We start with an antibody Fv modelled against HypC, a bacterial hydrogenase maturation factor. It sits across the target's strands and neighbouring loops, holding on with its heavy-chain CDRs and with CDR-L3.

The target sequence is: MCLAIPVKVTEVLSGNMAKVTLDGVLKVISTALIDDVRPGDYVILHVGYALTKIKPEEAQRTLTLIQEASMGVAP

The starting design is: VH: QVQLQQSGAEVKKPGESLKISCKGSGYTDTFSLDGWVRQMPGKGLEWMGIILMDYSIIRYSPSFQGQVTISADKSISTAYMQWSSLKASDTAMYYCARIEDKPPESEDFGGRMIFGIWGQGTMVTVSS VL: DIQMTQSPSTLSASVGDRVTITCRASQSIGSFLAWYQQKPGKAPKLLIYQASTLQSGVPSRFSGSESGTEFTLTISSLQPDDFATYYCQQAFAIPLTFGQGTKLEIK

The two are predicted to dock like this:
Amino acid sequence: MCLAIPVKVTEVLSGNMAKVTLDGVLKVISTALIDDVRPGDYVILHVGYALTKIKPEEAQRTLTLIQEASMGVAP
Amino acid sequence: QVQLQQSGAEVKKPGESLKISCKGSGYTDTFSLDGWVRQMPGKGLEWMGIILMDYSIIRYSPSFQGQVTISADKSISTAYMQWSSLKASDTAMYYCARIEDKPPESEDFGGRMIFGIWGQGTMVTVSS
Amino acid sequence: DIQMTQSPSTLSASVGDRVTITCRASQSIGSFLAWYQQKPGKAPKLLIYQASTLQSGVPSRFSGSESGTEFTLTISSLQPDDFATYYCQQAFAIPLTFGQGTKLEIK
């Protein structure tokens, strides 16, 4: 099961690609399914593709929730 | 293994509508990114557009934007191509094909939008 | 849009020959190029992706190479099953584009 995860675009590349950071690691993703990606945008990443842009505050909220779930209380 | 089964050949008149289908079968776990390719009689291959079924995300070739409608019913693993008013110049073979390979993830990534699995084609003939 | 120019348009050869087909991109596309084989009345079949990687089940007599924006498909010893039309396709950017095709005919 692949999660759709917010990531921040750091650089736009030719060939419908972009560099993003995920957990401090640079990754190259495809932007072939979305228009108008720019550095600083937050996008939802799924299976190597950017699916949609999201607002920075929504991205930060989602990332916080993901981090809290990974650090959450074990039953 | 994934197989793509397309709807049967069509003979139509100019001005008629048409919807053709491409049904996926076999194990197709998580990612259904399908493309449509036109081949006019005696001519080469032309990419028409792609659809990611699970999210209903569609991208058209500029040459076909506004000329056709791509859609899908993910509950039956089926993609569609649709014309509202056929022209004689729409006479062609229409293939659907699926991205087989991994999407790009890093600089050592392999293939990208490469069509590894093809349907058998749907011949569409439009004549008076 | 990235144009893919194939040469030759038609190639006549005999069984056992070594043949090459060339595809040139109108701009840099990295290694994001595929080769397809198509026989009359049939769907295309993927032969090579990432410029030089053979698709599973493709005979080793097929190979691909690149130099800058030029890409070459080579068949080292032509077999009767290899007479077909061959297409390159760039997978670098949408719109995805194909070369116009090379028909490989028996001499």

Numbering runs sequentially along each chain, not by an antibody scheme. CDR-H1 rests on target V47 and Y49, while CDR-H2 covers target L33, H46 and L51 and reaches D35. CDR-H3 stretches from target G15 and M17 across to Y49, and CDR-L3 lies along the target's S14 to N16 loop. Every structure and binding effect here comes from computation, and only experiments could confirm them.

We begin with heavy-chain L52->I / light-chain F92->I. The leucine leans on target L33, and the phenylalanine covers target S14 and G15. Computed binding goes down sharply from that of the parent, our best design so far. The model finds no reliable placement for this variant, so we have no new contacts to read. Both replacements are hydrophobic, which suggests that shape matters at one site or both.

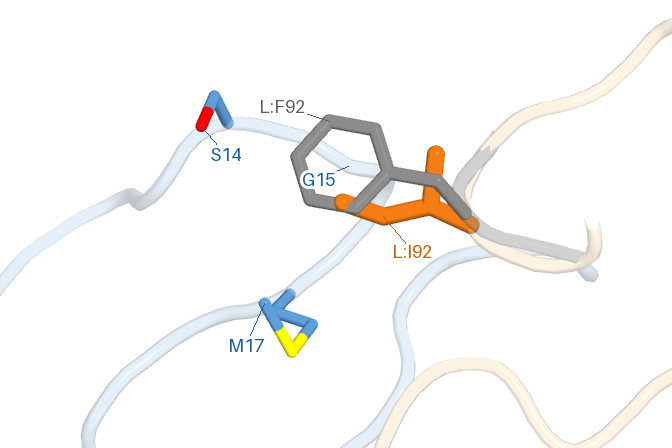
Light-chain F92->I is laid onto the parent's pose, with the old side chain gray, the new one orange, and target S14, G15 and M17 blue. In every panel, a dashed line is a polar contact in that particular model; the description keeps to bonds found in a majority of the models.

Next is heavy-chain P103->D / R112->P, in CDR-H3. The proline touches target V47, while the arginine hydrogen-bonds to the backbone of target G15 and lies against M17. Computed binding hardly moves, and we keep the parent. Neither new residue holds a lasting contact, so the lost interactions may have been worth little.

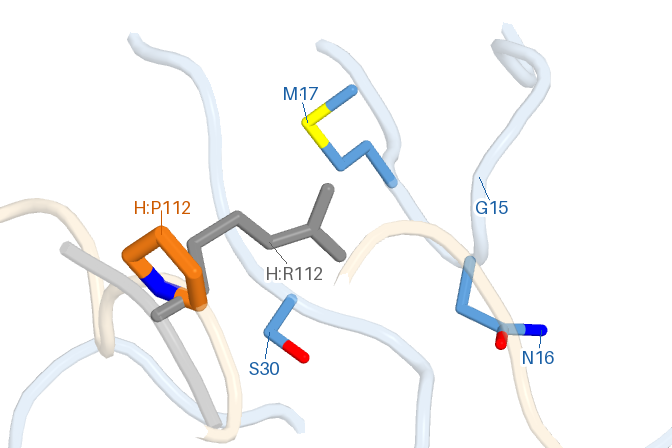
Heavy-chain R112->P is shown with target G15, N16, M17 and S30.

Now consider heavy-chain P103->E / light-chain A93->S, where the old residues meet target V47 and G15, respectively. This variant comes out about level with the parent. The glutamate has no stable partner, and the serine sits against G15 as alanine did, probably because it is nearly as small.

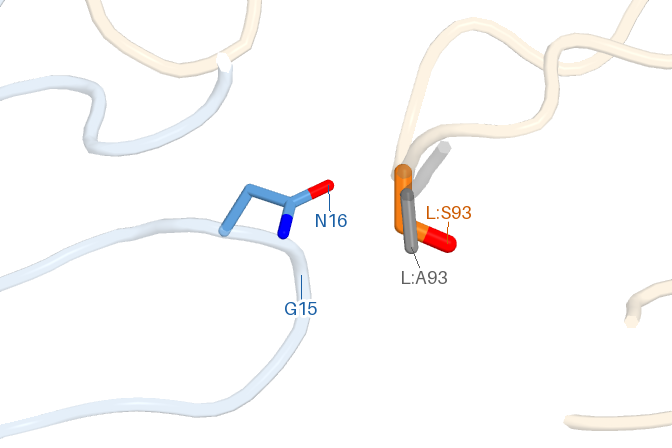
Light-chain A93->S appears beside target G15 and N16.

Heavy-chain P103->D / R112->S again replaces the proline on target V47 and the arginine on target G15 and M17. Computed binding is essentially unchanged. The aspartate makes no consistent contact, and the serine only grazes target Y49. The arginine's charge and reach appear dispensable.

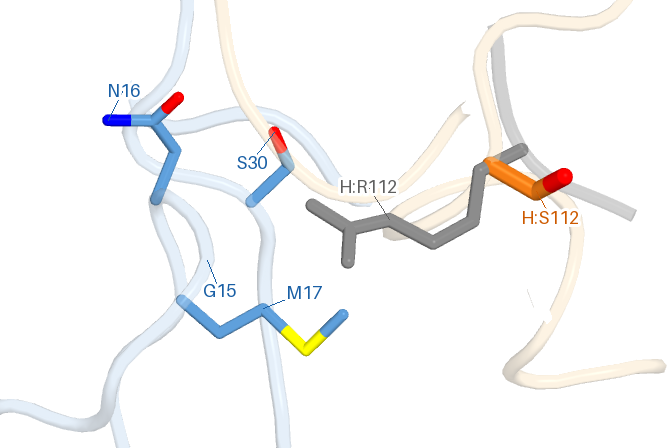
Heavy-chain R112->S is drawn with target G15, N16, M17 and S30.

In heavy-chain R59->Y / P103->M, that proline changes along with a CDR-H2 arginine. This arginine forms a salt bridge with target D35, hydrogen-bonds to the backbone of A32 and rests against L33. Computed binding falls a long way, and no trustworthy pose emerges. Since other mutations at heavy-chain 103 are tolerated, suspicion falls on the tyrosine, which offers the target's aspartate no positive charge.

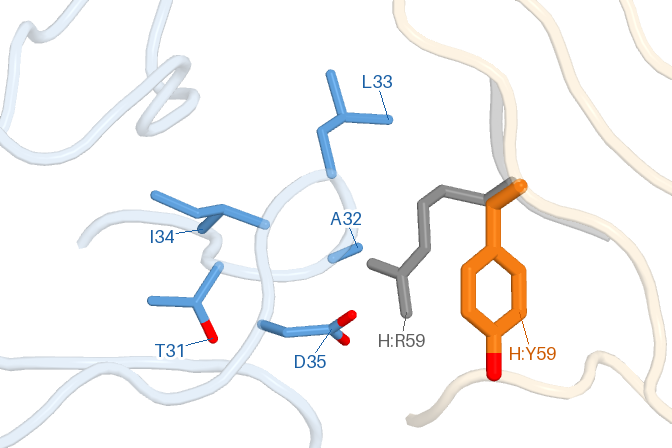
Heavy-chain R59->Y is laid onto the parent's pose beside target T31 through D35.

Staying in CDR-H2, we have heavy-chain L52->A / Y55->L. The leucine contacts target L33, and the tyrosine lies against target H46 and L51. The result is a large drop in computed binding, with the pose left uncertain. Both side chains shrink, which could leave this largely hydrophobic patch poorly covered, though we cannot divide the blame.

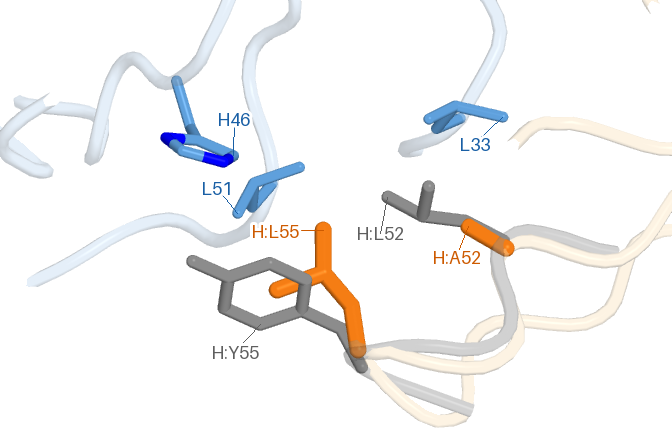
Heavy-chain L52->A / Y55->L is placed on the parent's pose with target L33, H46 and L51.

Heavy-chain P103->V / P104->S removes adjacent prolines from CDR-H3. The first touches target V47, and the second has no regular partner. Computed binding stays about where it was. Neither replacement settles against the target, so this stretch seems to need neither the V47 contact nor proline's stiffness.

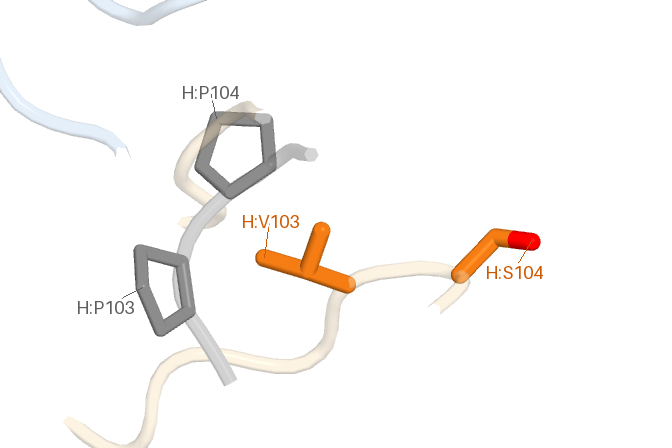
Heavy-chain P103->V / P104->S is shown with the parent laid onto the variant's pose and no target residue near enough to draw.

What about heavy-chain R59->G / light-chain F92->M? The arginine engages target A32, L33 and D35, and the phenylalanine covers target S14 and G15. Computed binding goes down steeply, and the model cannot settle on a pose. Glycine gives up the whole charged side chain, while methionine replaces a flat ring with a flexible chain. Either could be costly.

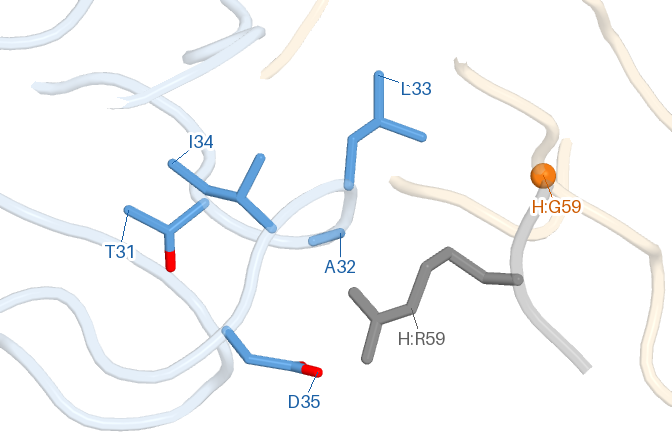
Heavy-chain R59->G is seen against target T31 through D35.

We move to heavy-chain L33->S / I50->M. This leucine, in CDR-H1, presses on target Y49, while the isoleucine, in CDR-H2, just brushes the target's own L33. Computed binding ends up far below the parent's, without a dependable structure. A small polar serine is plausibly a poor neighbour for the tyrosine ring, but the methionine may contribute too.

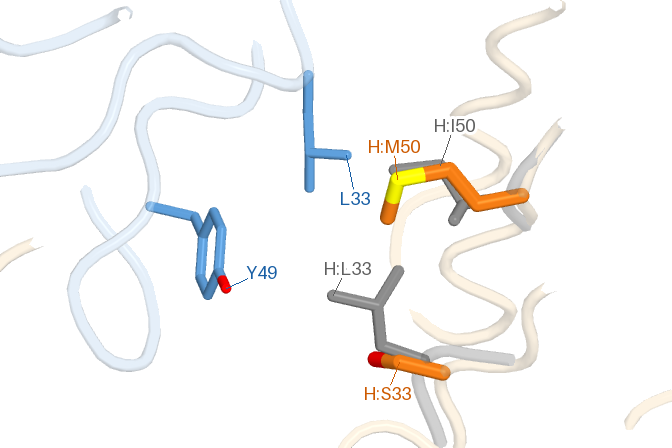
Heavy-chain L33->S / I50->M is overlaid on the parent's pose near target L33 and Y49.

Heavy-chain F31->Q / R59->S replaces the CDR-H1 ring on target V47 and Y49, together with the arginine paired with target D35. Down goes computed binding, by a wide margin, and the placement is unresolved. Every variant lacking this arginine has fared badly, which points to its importance, although each carries another mutation. Here that mutation also makes a hydrophobic contact residue polar.

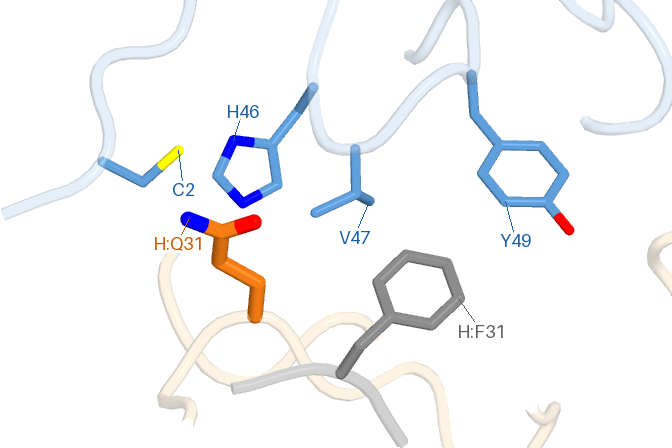
Heavy-chain F31->Q is shown among target C2, H46, V47 and Y49.

With heavy-chain L33->F / E105->K, we change the leucine on target Y49 and a CDR-H3 glutamate that has no stable contact. Computed binding drops heavily, and there is no credible pose to inspect. Leucine may be the size that fits, with serine too small and phenylalanine too bulky, but we cannot exclude an effect of the charge reversal.

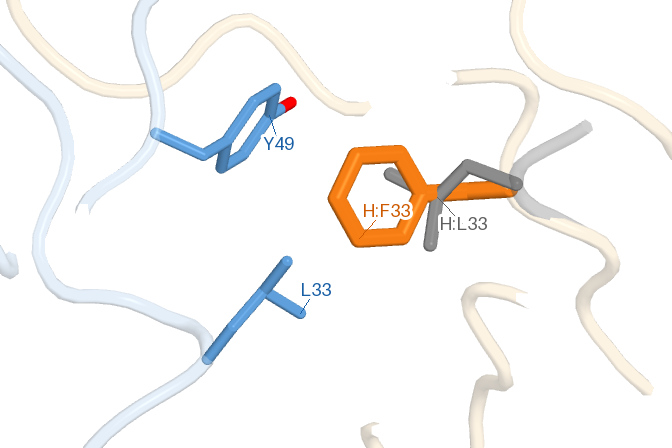
Heavy-chain L33->F is set on the parent's pose beside target L33 and Y49.

Heavy-chain Y55->D / E105->D alters that same glutamate and the tyrosine lying on target H46 and L51. Computed binding goes down, so the starting design remains the parent. Heavy-chain D55 only skims target L51, and heavy-chain D105 finds no steady partner. The likely cost is the lost aromatic surface, which a short, charged side chain cannot supply.

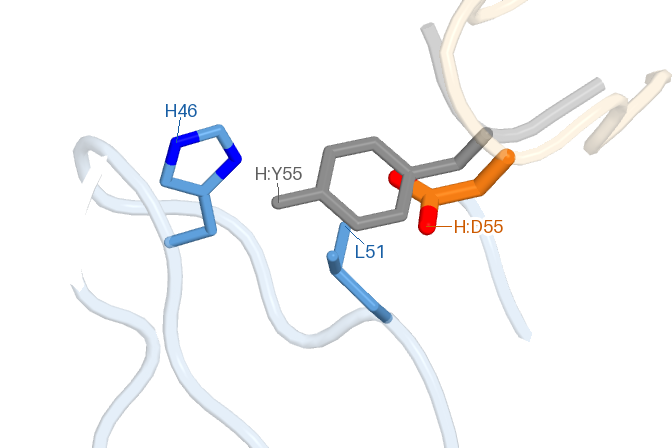
Heavy-chain Y55->D appears with target H46 and L51.

Now take heavy-chain G110->P / light-chain I94->L. The glycine, in CDR-H3, has no lasting contact, while the isoleucine touches target A32 and makes a backbone hydrogen bond to target N16. Computed binding goes up, and this variant becomes the parent. The proline nestles against target M17, V28 and I29, and the leucine keeps the isoleucine's interactions. Proline may help by covering hydrophobic strand residues and stiffening the loop, though neither mutation is tested alone.

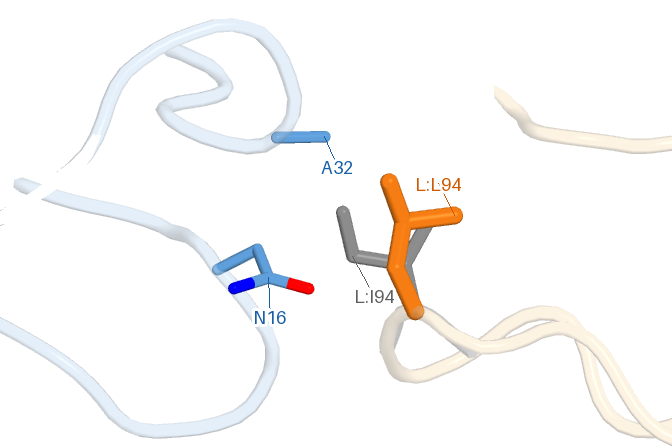
Light-chain I94->L is drawn beside target N16 and A32.

On this new parent comes heavy-chain F31->V / G111->K. Here the phenylalanine contacts target H46, V47 and Y49, and the glycine scarcely reaches Y49. Computed binding declines, and both mutations are left behind. The valine retains only V47, and the lysine merely grazes Y49. As with glutamine earlier, losing the broad ring that spans this patch is a plausible cause.

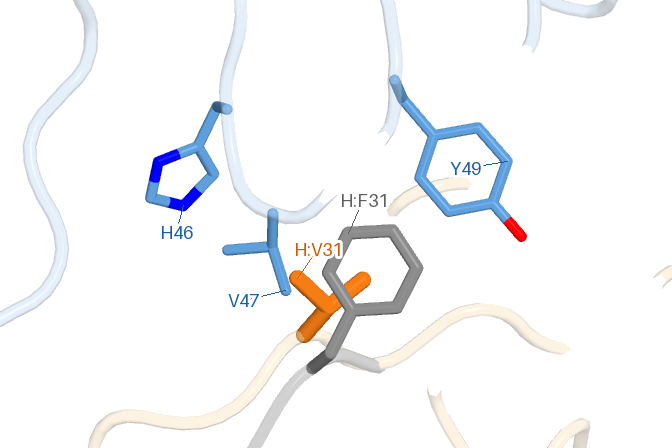
Heavy-chain F31->V is shown with target H46, V47 and Y49.

From the same parent, heavy-chain E107->P / G111->P replaces a CDR-H3 glutamate with no regular contact and the glycine that brushes target Y49. Computed binding rises, and both mutations are kept. The backbone of heavy-chain P107 hydrogen-bonds to the backbone of target V28, and heavy-chain P111 fits against target G48 and Y49. Proline has no amide hydrogen, so its carbonyl must be the acceptor in that bond. Together the rings may hold the loop in a shape that suits the target's strand.

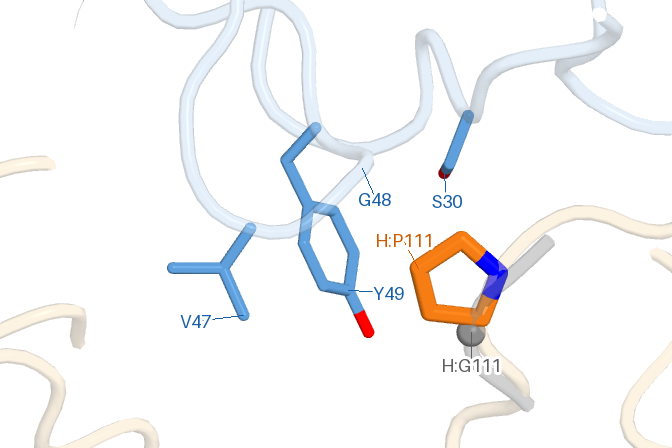
Heavy-chain G111->P is seen with target S30, V47, G48 and Y49.

That variant is the best overall. It carries heavy-chain E107->P / G110->P / G111->P and light-chain I94->L, with a confidently modelled interface and computed binding far above the starting design's.

Its sequence is: VH: QVQLQQSGAEVKKPGESLKISCKGSGYTDTFSLDGWVRQMPGKGLEWMGIILMDYSIIRYSPSFQGQVTISADKSISTAYMQWSSLKASDTAMYYCARIEDKPPESPDFPPRMIFGIWGQGTMVTVSS VL: DIQMTQSPSTLSASVGDRVTITCRASQSIGSFLAWYQQKPGKAPKLLIYQASTLQSGVPSRFSGSESGTEFTLTISSLQPDDFATYYCQQAFALPLTFGQGTKLEIK

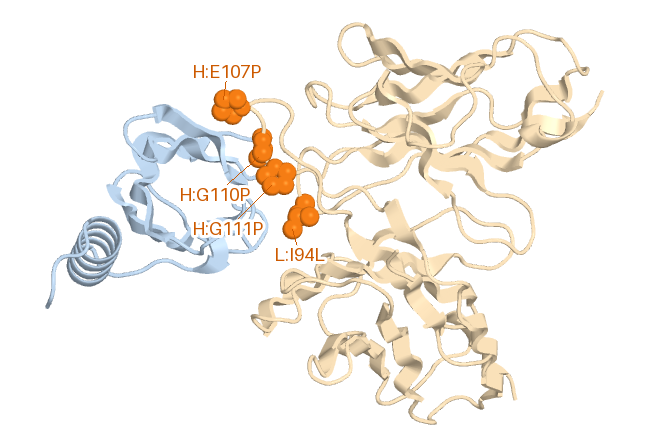
The whole final complex is shown with the target pale blue, the binder pale orange, and the side chains that differ from the start as orange spheres.

So what does HypC want from a binder? The predictions favor aromatic rings at heavy-chain 31 and 55, which between them cover target H46, V47, Y49 and L51. They favor a leucine-sized side chain at heavy-chain 33 against target Y49, and arginine at heavy-chain 59 facing target D35. Heavy-chain I57 and M113 add hydrophobic contacts, though neither is varied here. Along the target's S14 to N16 loop, the preferred design has light-chain F92, a small residue at 93, and an aliphatic residue at 94 that keeps the backbone hydrogen bond.

The predicted gains come with prolines at heavy-chain 107, 110 and 111, which bring CDR-H3 against target M17, V28 through S30, G48 and Y49, whereas heavy-chain 103, 104 and 112 seem to matter little. Because the mutations come in pairs, these assignments remain inferences. With that caution, avoid removing the arginine that faces target D35, trading the interface rings for smaller or polar side chains, or reshaping the leucines at heavy-chain 33 and 52.